Design review of a nanobody against a DUF2007 domain-containing protein

The starting design was a 125-residue nanobody that sat with its CDR3 loop across a helix and a neighbouring strand of the target, a DUF2007 domain-containing protein from uncultured Duncaniella sp.

Target sequence: MDLTCIAQFTNPVTADIARGMLENHGIRAIVDNGTILSVLPMPSAIGGARLMVFESDAQEALRLLGEHGDLE

Starting nanobody: QVQLQESGGGLVQAGGSLRLSCAASGRSSSIKIMGWFRQAPGKEREFVAAIRWSDGSTKYVDSVKGRFTISRDNSKNTVYLEMNSLKPEDTAVYYCGAVRVSIYNIYEPLLYPYWGQGTQVTVSS

Computed backbone of the complex, before any changes:
């Protein structure tokens, strides 16, 4: 069961609020500021946090994020 | 939630043209990305083209660049796929997908929670 990035946030606080909302709806989610995926050369230290879920949860997670659209 | 309806498919000879439409209804006012995907028998659904609502930017799979054009009607939540110089390899069911979040990977069908029922495009030689 693989993790996939569903969204990227410039503000890591917003990413964590989104993670918490997903977890309140039973979707396990993590926020990666560039330390979990050893990927060149996204300057995520300035720009972003990646919201990650299991692939099997991605469509439902994105539906929930869309319903709570001010979290993006 | 969001309902998508494709139209415009059909049978056309190689070298011909078709225009597909996808109309969004329901809670469609905050759609961020709409895209076209296609699925031939025995194959996985593959990305064709997408348009980002915020700036109108577009992406295409390499095999359709120069032949297909995605566009939108800003006054309606409707996107179009103009398909020119059609080849038998373009034969597939074409699906419209939508998402209300600015997703990381617009090429990935797993990241689109809303889909239409599809429209058949058949290109004969």
């Amino acid at each position: 069961m693989d993790l996939t990035c569903i969204a990227q946030f410039t503000n890591p606080v917003t990413a964590d609020i989104a993670r918490g909302m997903l977890e309140n709806h039973g979707i396990r989610a993590i926020v990666d500021n560039g330390t979990i995926l050893s990927v060149l050369p996204m300057p995520s230290a300035i720009g972003g946090a990646r919201l990650m879920v299991f692939e099997s949860d991605a469509q439902e997670a994105l539906r929930l994020l869309g319903e709570h659209g001010d979290l993006e | 939630q969001v309902q998508l309806q494709e139209s415009g498919g059909g049978l056309v000879q190689a070298g011909g043209s078709l225009r597909l439409s996808c109309a969004a209804s329901g809670r469609s006012s905050s759609i961020k990305i709409m895209g076209w995907f296609r699925q031939a028998p025995g194959k996985e659904r593959e990305f064709v083209a997408a348009i980002r609502w915020s700036d109108g930017s577009t992406k295409y799979v390499d095999s359709v660049k120069g032949r297909f054009t995605i566009s939108r009607d800003n006054s309606k939540n409707t996107v179009y796929l103009e398909m020119n110089s059609l080849k038998p390899e373009d034969t597939a069911v074409y699906y419209c997908g939508a998402v209300r979040v600015s997703i990381y990977n617009i090429y990935e069908p797993l990241l689109y929670p809303y889909w239409g029922q599809g429209t058949q495009v058949t290109v004969s030689s």

All structures, and every judgement that binding rose, fell or held, were computed rather than measured. Numbering runs sequentially along each chain, not by an antibody scheme.

The nanobody's Val99, Val101, Ile103, Leu111 and Pro113 gathered around Leu62 on the target helix, while Arg100 lay against target Gly66 and Tyr114 against target Arg63. The backbone of Tyr112 hydrogen-bonded to target Gln59, Leu110 met target Glu55, and Tyr104 lay along the strand. From CDR1, Lys32 formed a salt bridge with target Glu72.

In trial 1, under p.Tyr104Asp/p.Pro109Ala, predicted affinity moved sharply downward. Tyr104 had rested against target Cys5 and Gln8 and shared a backbone hydrogen bond with target Ile6, whereas Pro109 only grazed target Gln59. The variant could not be placed reliably. A charge beside the strand or the loss of proline's rigidity may have been responsible.

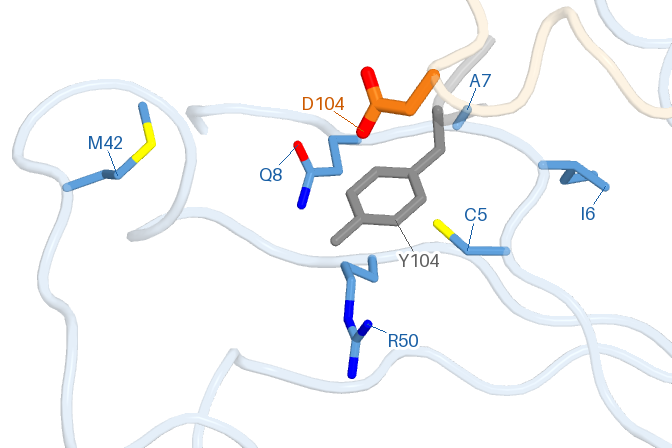
The p.Tyr104Asp swap near target Cys5, Ile6 and Gln8, with the old side chain gray, the new one orange and target residues blue. The close-ups each come from a single predicted structure, whose polar contacts are dashed; some don't hold up in repeat predictions, and the text doesn't count them.

As a variant of the starting design, p.Ser102Lys/p.Tyr104Phe in trial 2 was a weaker predicted binder. The backbone of Ser102 had hydrogen-bonded to target Glu72. Lysine could in principle pair with that acid, and phenylalanine kept the ring at 104, but no dependable binding arrangement emerged to show either contact.

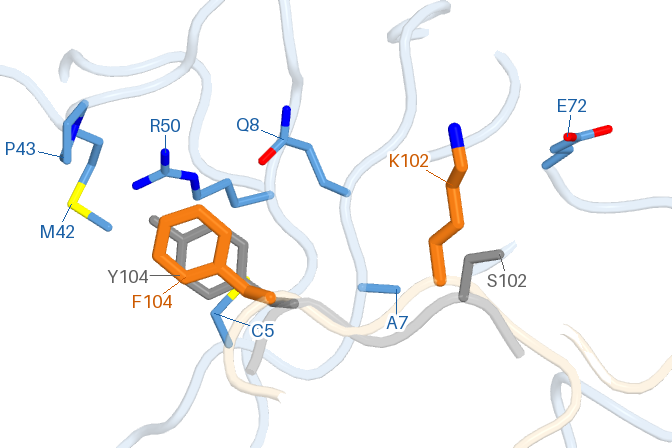
The p.Ser102Lys/p.Tyr104Phe swaps with target Cys5, Gln8 and Glu72.

Under p.Val101Ile/p.Tyr112Leu/p.Tyr114Ile in trial 3, computed affinity for the target went down. Val101 had fitted against target Leu62 and Leu65, while the two tyrosines met target Gln59 and Arg63. With the valine enlarged and both rings gone, the nanobody's position became uncertain, suggesting that hydrophobic character alone was not enough along this helix.

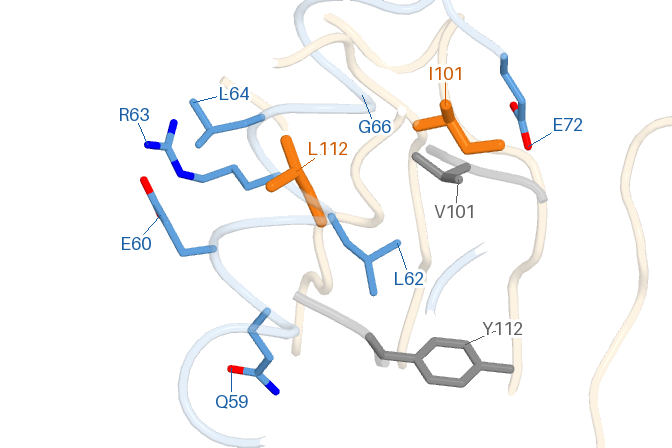
The p.Val101Ile/p.Tyr112Leu swaps, overlaid on the earlier pose, with target Gln59, Leu62 and Arg63.

With p.Ile103Ser/p.Pro113Ala in trial 4, the modelled association seemed to deteriorate. Both original residues had touched target Leu62, and Pro113 also reached target Gln59 and Arg63. The smaller replacements probably covered the leucine less well, although there was no trustworthy complex in which to check.

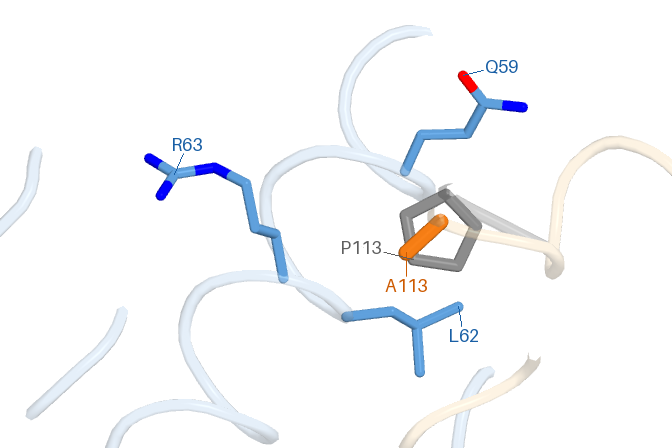
The p.Pro113Ala swap, overlaid on the earlier pose, beside target Gln59, Leu62 and Arg63.

In trial 5, under p.Ile33Val/p.Tyr104Ile, predicted affinity moved upward. Position 33 in CDR1 had no steady target contact before or after. Ile104 merely brushed target Gln8, giving up the tyrosine's contact with target Cys5 and its backbone bond to target Ile6. The contacts therefore did not explain the gain, and neither swap could be credited alone. Both were carried forward in what became the current lead.

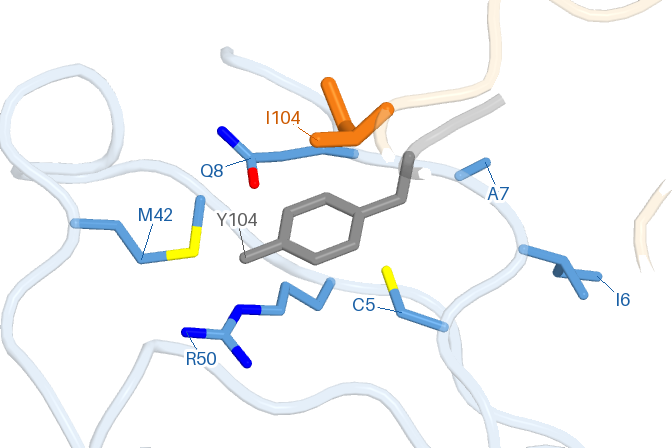
The p.Tyr104Ile swap beside target Cys5, Ile6 and Gln8.

As a variant of the current lead, p.Arg100Lys/p.Tyr112Asp/p.Pro113Leu in trial 6 was predicted to be a far weaker binder. The original residues had lined the target helix from Gln59 to Gly66, with backbone hydrogen bonds from Tyr112 to target Gln59 and from Pro113 to target Arg63. No convincing placement remained. Lysine preserved the charge at 100, but the other swaps may have reshaped the backbone making those bonds.

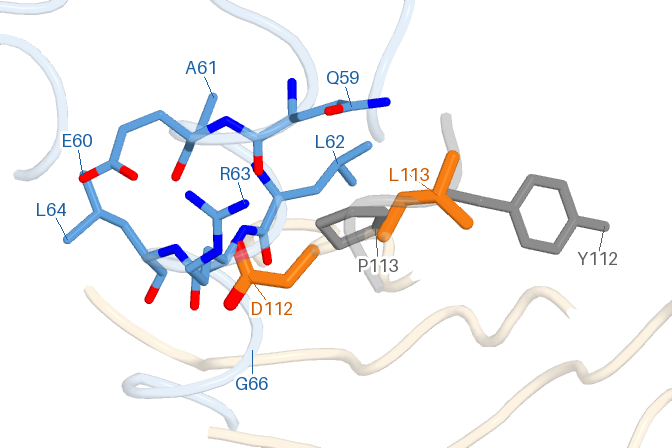
The p.Tyr112Asp/p.Pro113Leu swaps, overlaid on the earlier pose, with target Gln59, Leu62 and Arg63.

Under p.Arg100Glu/p.Leu110His in trial 7, expected affinity went down steeply. Arg100 had lain against target Gly66 and Leu110 against target Glu55, at opposite ends of the helix. The swaps reversed one charge and made a hydrophobic side chain polar, but the complex was too uncertain to reveal what had caused the drop.

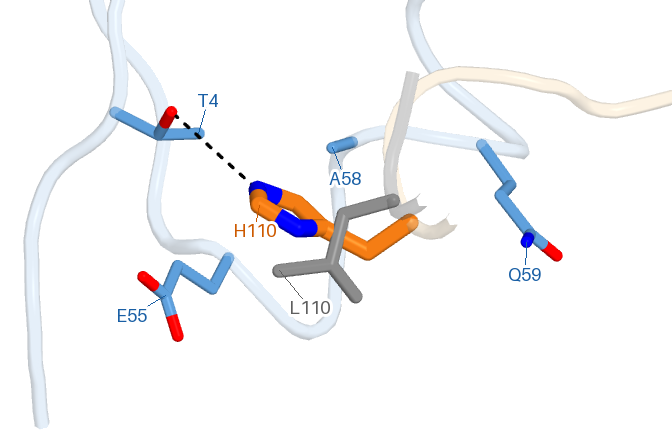
The p.Leu110His swap among target Thr4, Glu55, Ala58 and Gln59.

With p.Ile103Glu/p.Leu110Met/p.Pro113Leu in trial 8, the modelled association seemed to weaken. Ile103 had only skimmed target Ile6 and Leu62 in the current lead, whereas Glu103 lay against target Ala7, Gln8 and Phe9 and paired its backbone with that of Gln8. Met110 and Leu113 kept their predecessors' neighbours, but the backbone bond to target Arg63 disappeared. The nanobody also shifted, parting Val99 from target Leu62 and Gln1 from target Glu67. New contacts along the strand apparently did not repay those lost on the helix.

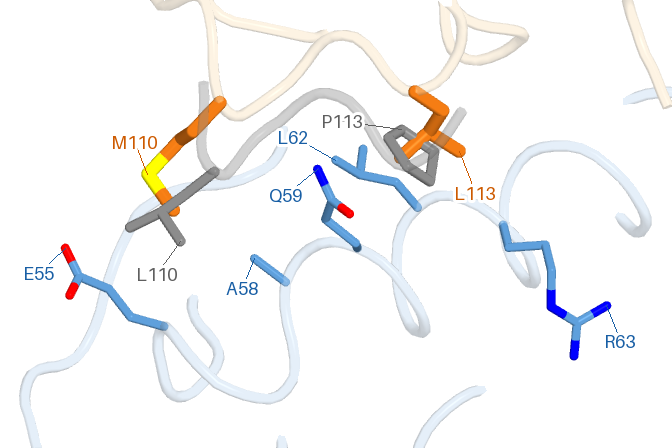
The p.Leu110Met/p.Pro113Leu swaps with target Glu55, Gln59, Leu62 and Arg63.

In trial 9, under p.Arg100Glu/p.Ser102Glu, computed affinity moved downward. Glu100 stayed against target Gly66, and position 102 had no lasting contact in either form. Beside target Glu67, the nanobody's Arg27 gained a packing contact while Gln1 lost one. These small differences offered little explanation, though a new acid at 102 may have been unwelcome near the target's acidic tail.

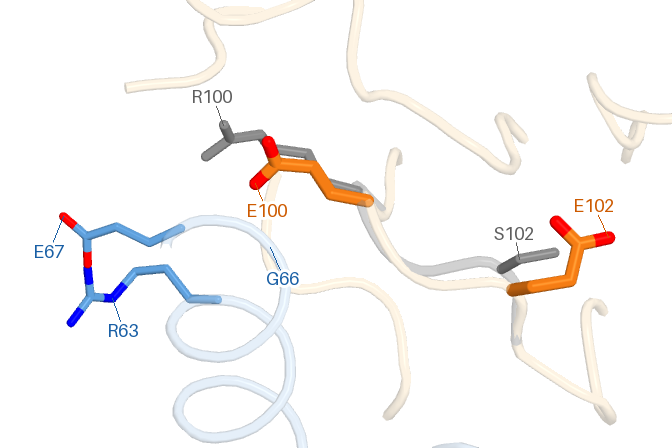
The p.Arg100Glu/p.Ser102Glu swaps with target Arg63, Gly66 and Glu67.

Compared with the current lead, p.Arg100Tyr/p.Val101Trp in trial 10 was a much weaker predicted binder. Arg100 had covered target Gly66, and Val101 had nestled against target Leu62 and Leu65. The variant found no well-defined seat. Since isoleucine at 101 had also accompanied a loss, that site may have had little room for anything larger than valine.

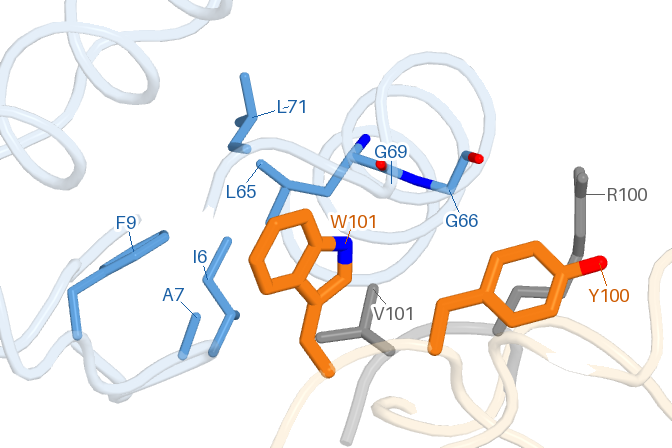
The p.Arg100Tyr/p.Val101Trp swaps near target Phe9, Leu65 and Gly66.

Under p.Arg100Glu/p.Asn105Asp/p.Leu110His in trial 11, predicted affinity went up. His110 kept the leucine's contact with target Glu55 and also reached target Thr4, forming a hydrogen bond that a leucine side chain cannot make. Glu100 remained against target Gly66, while Gln1 let go of target Glu67. Only p.Asn105Asp separated this design from trial 7, so that swap made the difference in this background. Neither residue at 105 held a steady target contact, which suggested an indirect effect, perhaps on loop shape. All three swaps entered the current lead.

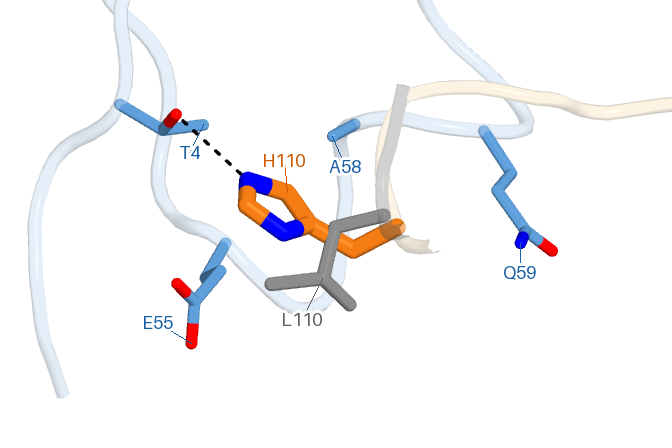
The p.Leu110His swap beside target Thr4, Glu55, Ala58 and Gln59.

With p.Met34Thr/p.Ser102Glu in trial 12, the computed association seemed to deteriorate greatly. Position 34 in CDR1 stayed out of the interface, Glu102 lost the serine's faint touch on target Glu72, and His110 no longer packed against target Thr4. Repulsion between the two glutamates, or a disturbance within the nanobody from replacing methionine, could have contributed.

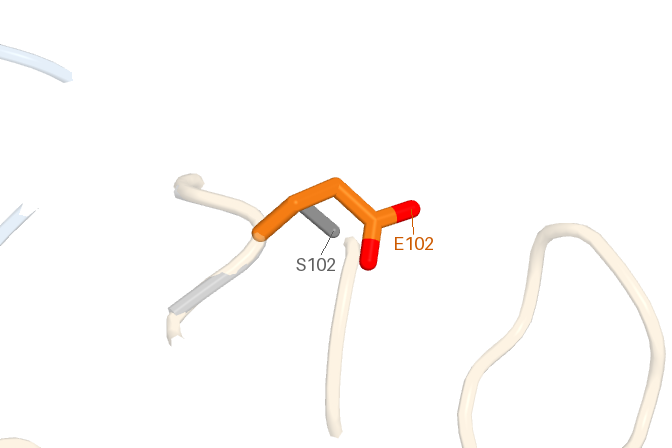
The p.Ser102Glu swap, with no target residue near enough to be drawn.

In trial 13, under p.Ile104Thr/p.Leu111Pro, expected affinity moved far downward. Ile104 had leaned on target Gln8 and Leu111 on target Leu62, and the variant had no credible bound position. Proline both shortens the hydrophobic reach and constrains the backbone, so it may have disrupted the helix contact, though threonine's share was unknown.

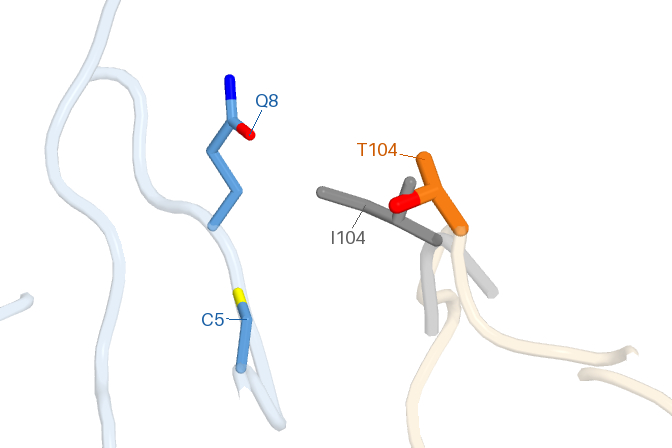
The p.Ile104Thr swap, overlaid on the earlier pose, with target Cys5 and Gln8.

As a variant of the current lead, p.His110Thr/p.Pro113Ser in trial 14 was predicted to bind far more weakly. His110 had spanned target Thr4 and Glu55, and Pro113 had sat against target Gln59 and Leu62. The complex was left poorly defined. Threonine was plausibly too short for that span, and serine lacked proline's nonpolar ring.

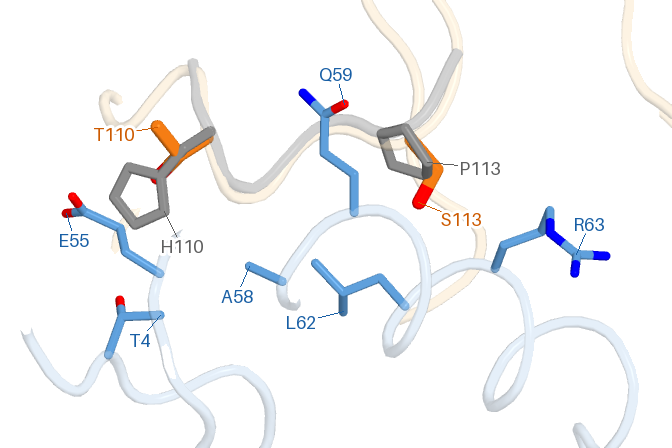
The p.His110Thr/p.Pro113Ser swaps, overlaid on the earlier pose, with target Thr4, Glu55, Gln59 and Leu62.

Under p.Leu111Ile/p.Tyr112Arg in trial 15, modelled affinity went down sharply. Leu111 had pressed on target Leu62, next to the backbone bond from Tyr112 to target Gln59, and the variant could not be positioned with confidence. Isoleucine branches closer to the backbone and arginine replaces a ring with a flexible, charged chain, so either might have distorted this segment.

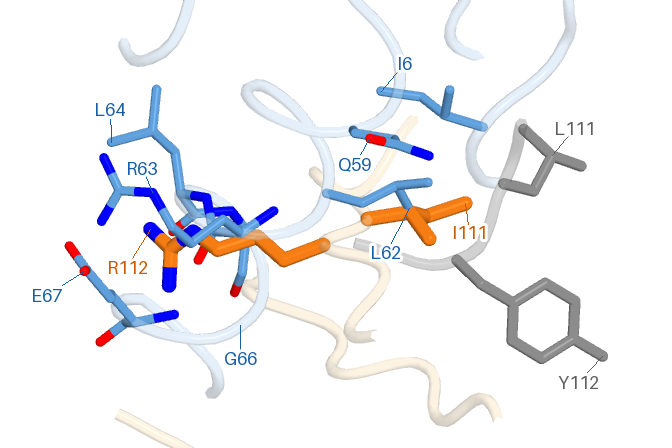
The p.Leu111Ile/p.Tyr112Arg swaps, overlaid on the earlier pose, with target Ile6, Gln59 and Leu62.

With p.Arg27Lys/p.Leu111Ala in trial 16, the predicted association seemed to worsen severely. Arg27 in CDR1 had made only glancing contact with target Arg63 and Glu67, and lysine kept its charge. Alanine removed most of the side chain that met target Leu62, making it the likelier cause, although no reliable complex was available to confirm this.

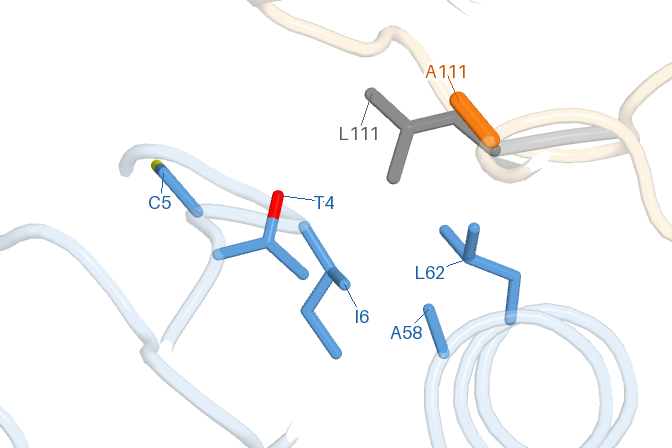
The p.Leu111Ala swap, overlaid on the earlier pose, near target Ile6, Ala58 and Leu62.

In trial 17, under p.Asp55Ser/p.Glu100Arg/p.His110Tyr, computed affinity moved downward. The nanobody's position 55, in CDR2, made no steady contact either way. Tyr110 reproduced the histidine's contacts with target Thr4 and Glu55, Arg100 added a hydrogen bond to the backbone of target Gly66, and Gln1 regained one to target Glu67. These contacts did not account for the decline.

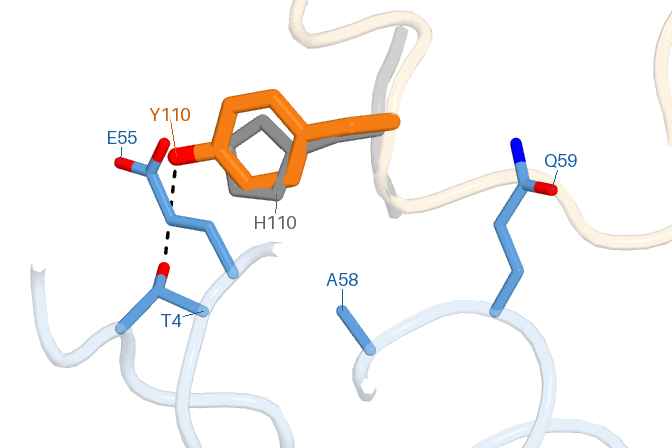
The p.His110Tyr swap among target Thr4, Glu55, Ala58 and Gln59.

As a variant of the current lead, p.Tyr107Asp/p.Glu108Pro in trial 18 was a stronger predicted binder. Neither CDR3 position engaged the target consistently before or after. Proline may have stiffened the loop leading into His110 and Leu111, but the contacts gave no direct explanation and the swaps were not tested apart. Both were kept.

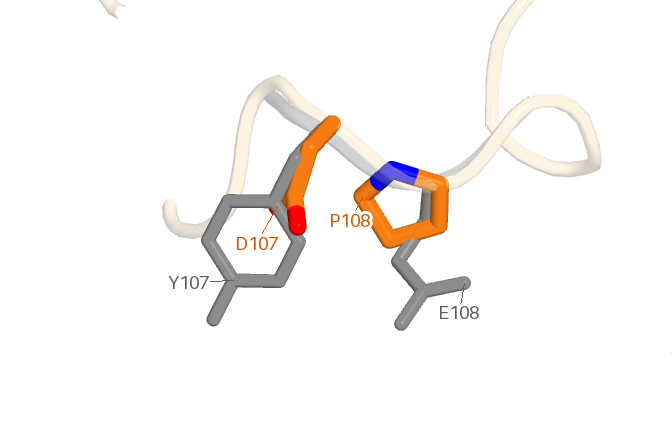
The p.Tyr107Asp/p.Glu108Pro swaps, with no target residue near enough to be drawn.

That variant was the best design overall: QVQLQESGGGLVQAGGSLRLSCAASGRSSSIKVMGWFRQAPGKEREFVAAIRWSDGSTKYVDSVKGRFTISRDNSKNTVYLEMNSLKPEDTAVYYCGAVEVSIIDIDPPHLYPYWGQGTQVTVSS

It carried p.Ile33Val/p.Arg100Glu/p.Tyr104Ile/p.Asn105Asp/p.Tyr107Asp/p.Glu108Pro/p.Leu110His and was predicted to bind far better than the start, with moderate confidence in the modelled interface. Its His110 hydrogen-bonded to both Thr4 and Glu55 of the target, Arg27 rested against target Glu67, and Lys32 still formed a salt bridge with target Glu72.

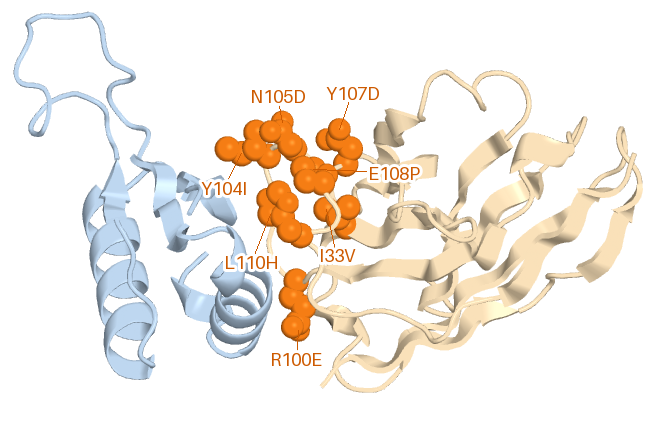
The whole final complex, with the target pale blue, the nanobody pale orange and side chains that differ from the start as orange spheres.

The predictions favored a binder that covered target Leu62 with closely fitting nonpolar side chains at Val99, Val101, Leu111 and Pro113, flanked by Tyr112 and Tyr114 at target Gln59 and Arg63. At the edges, the preferred combination had a hydrogen-bonding histidine at 110, isoleucine at 104 and glutamate at 100, with Asp105, Asp107 and Pro108 in the loop outside the interface. The Glu100 and His110 pair was favored only once Asp105 joined it.

The predictions disfavored every variant that enlarged Val101, put a charge at 102, or replaced Leu111, Tyr112 or Pro113, although those swaps always came with others. Extra hydrogen bonds and strand contacts did not by themselves signal an advance. What the predictions favored was keeping the hydrophobic core on the helix intact while varying the loop around it.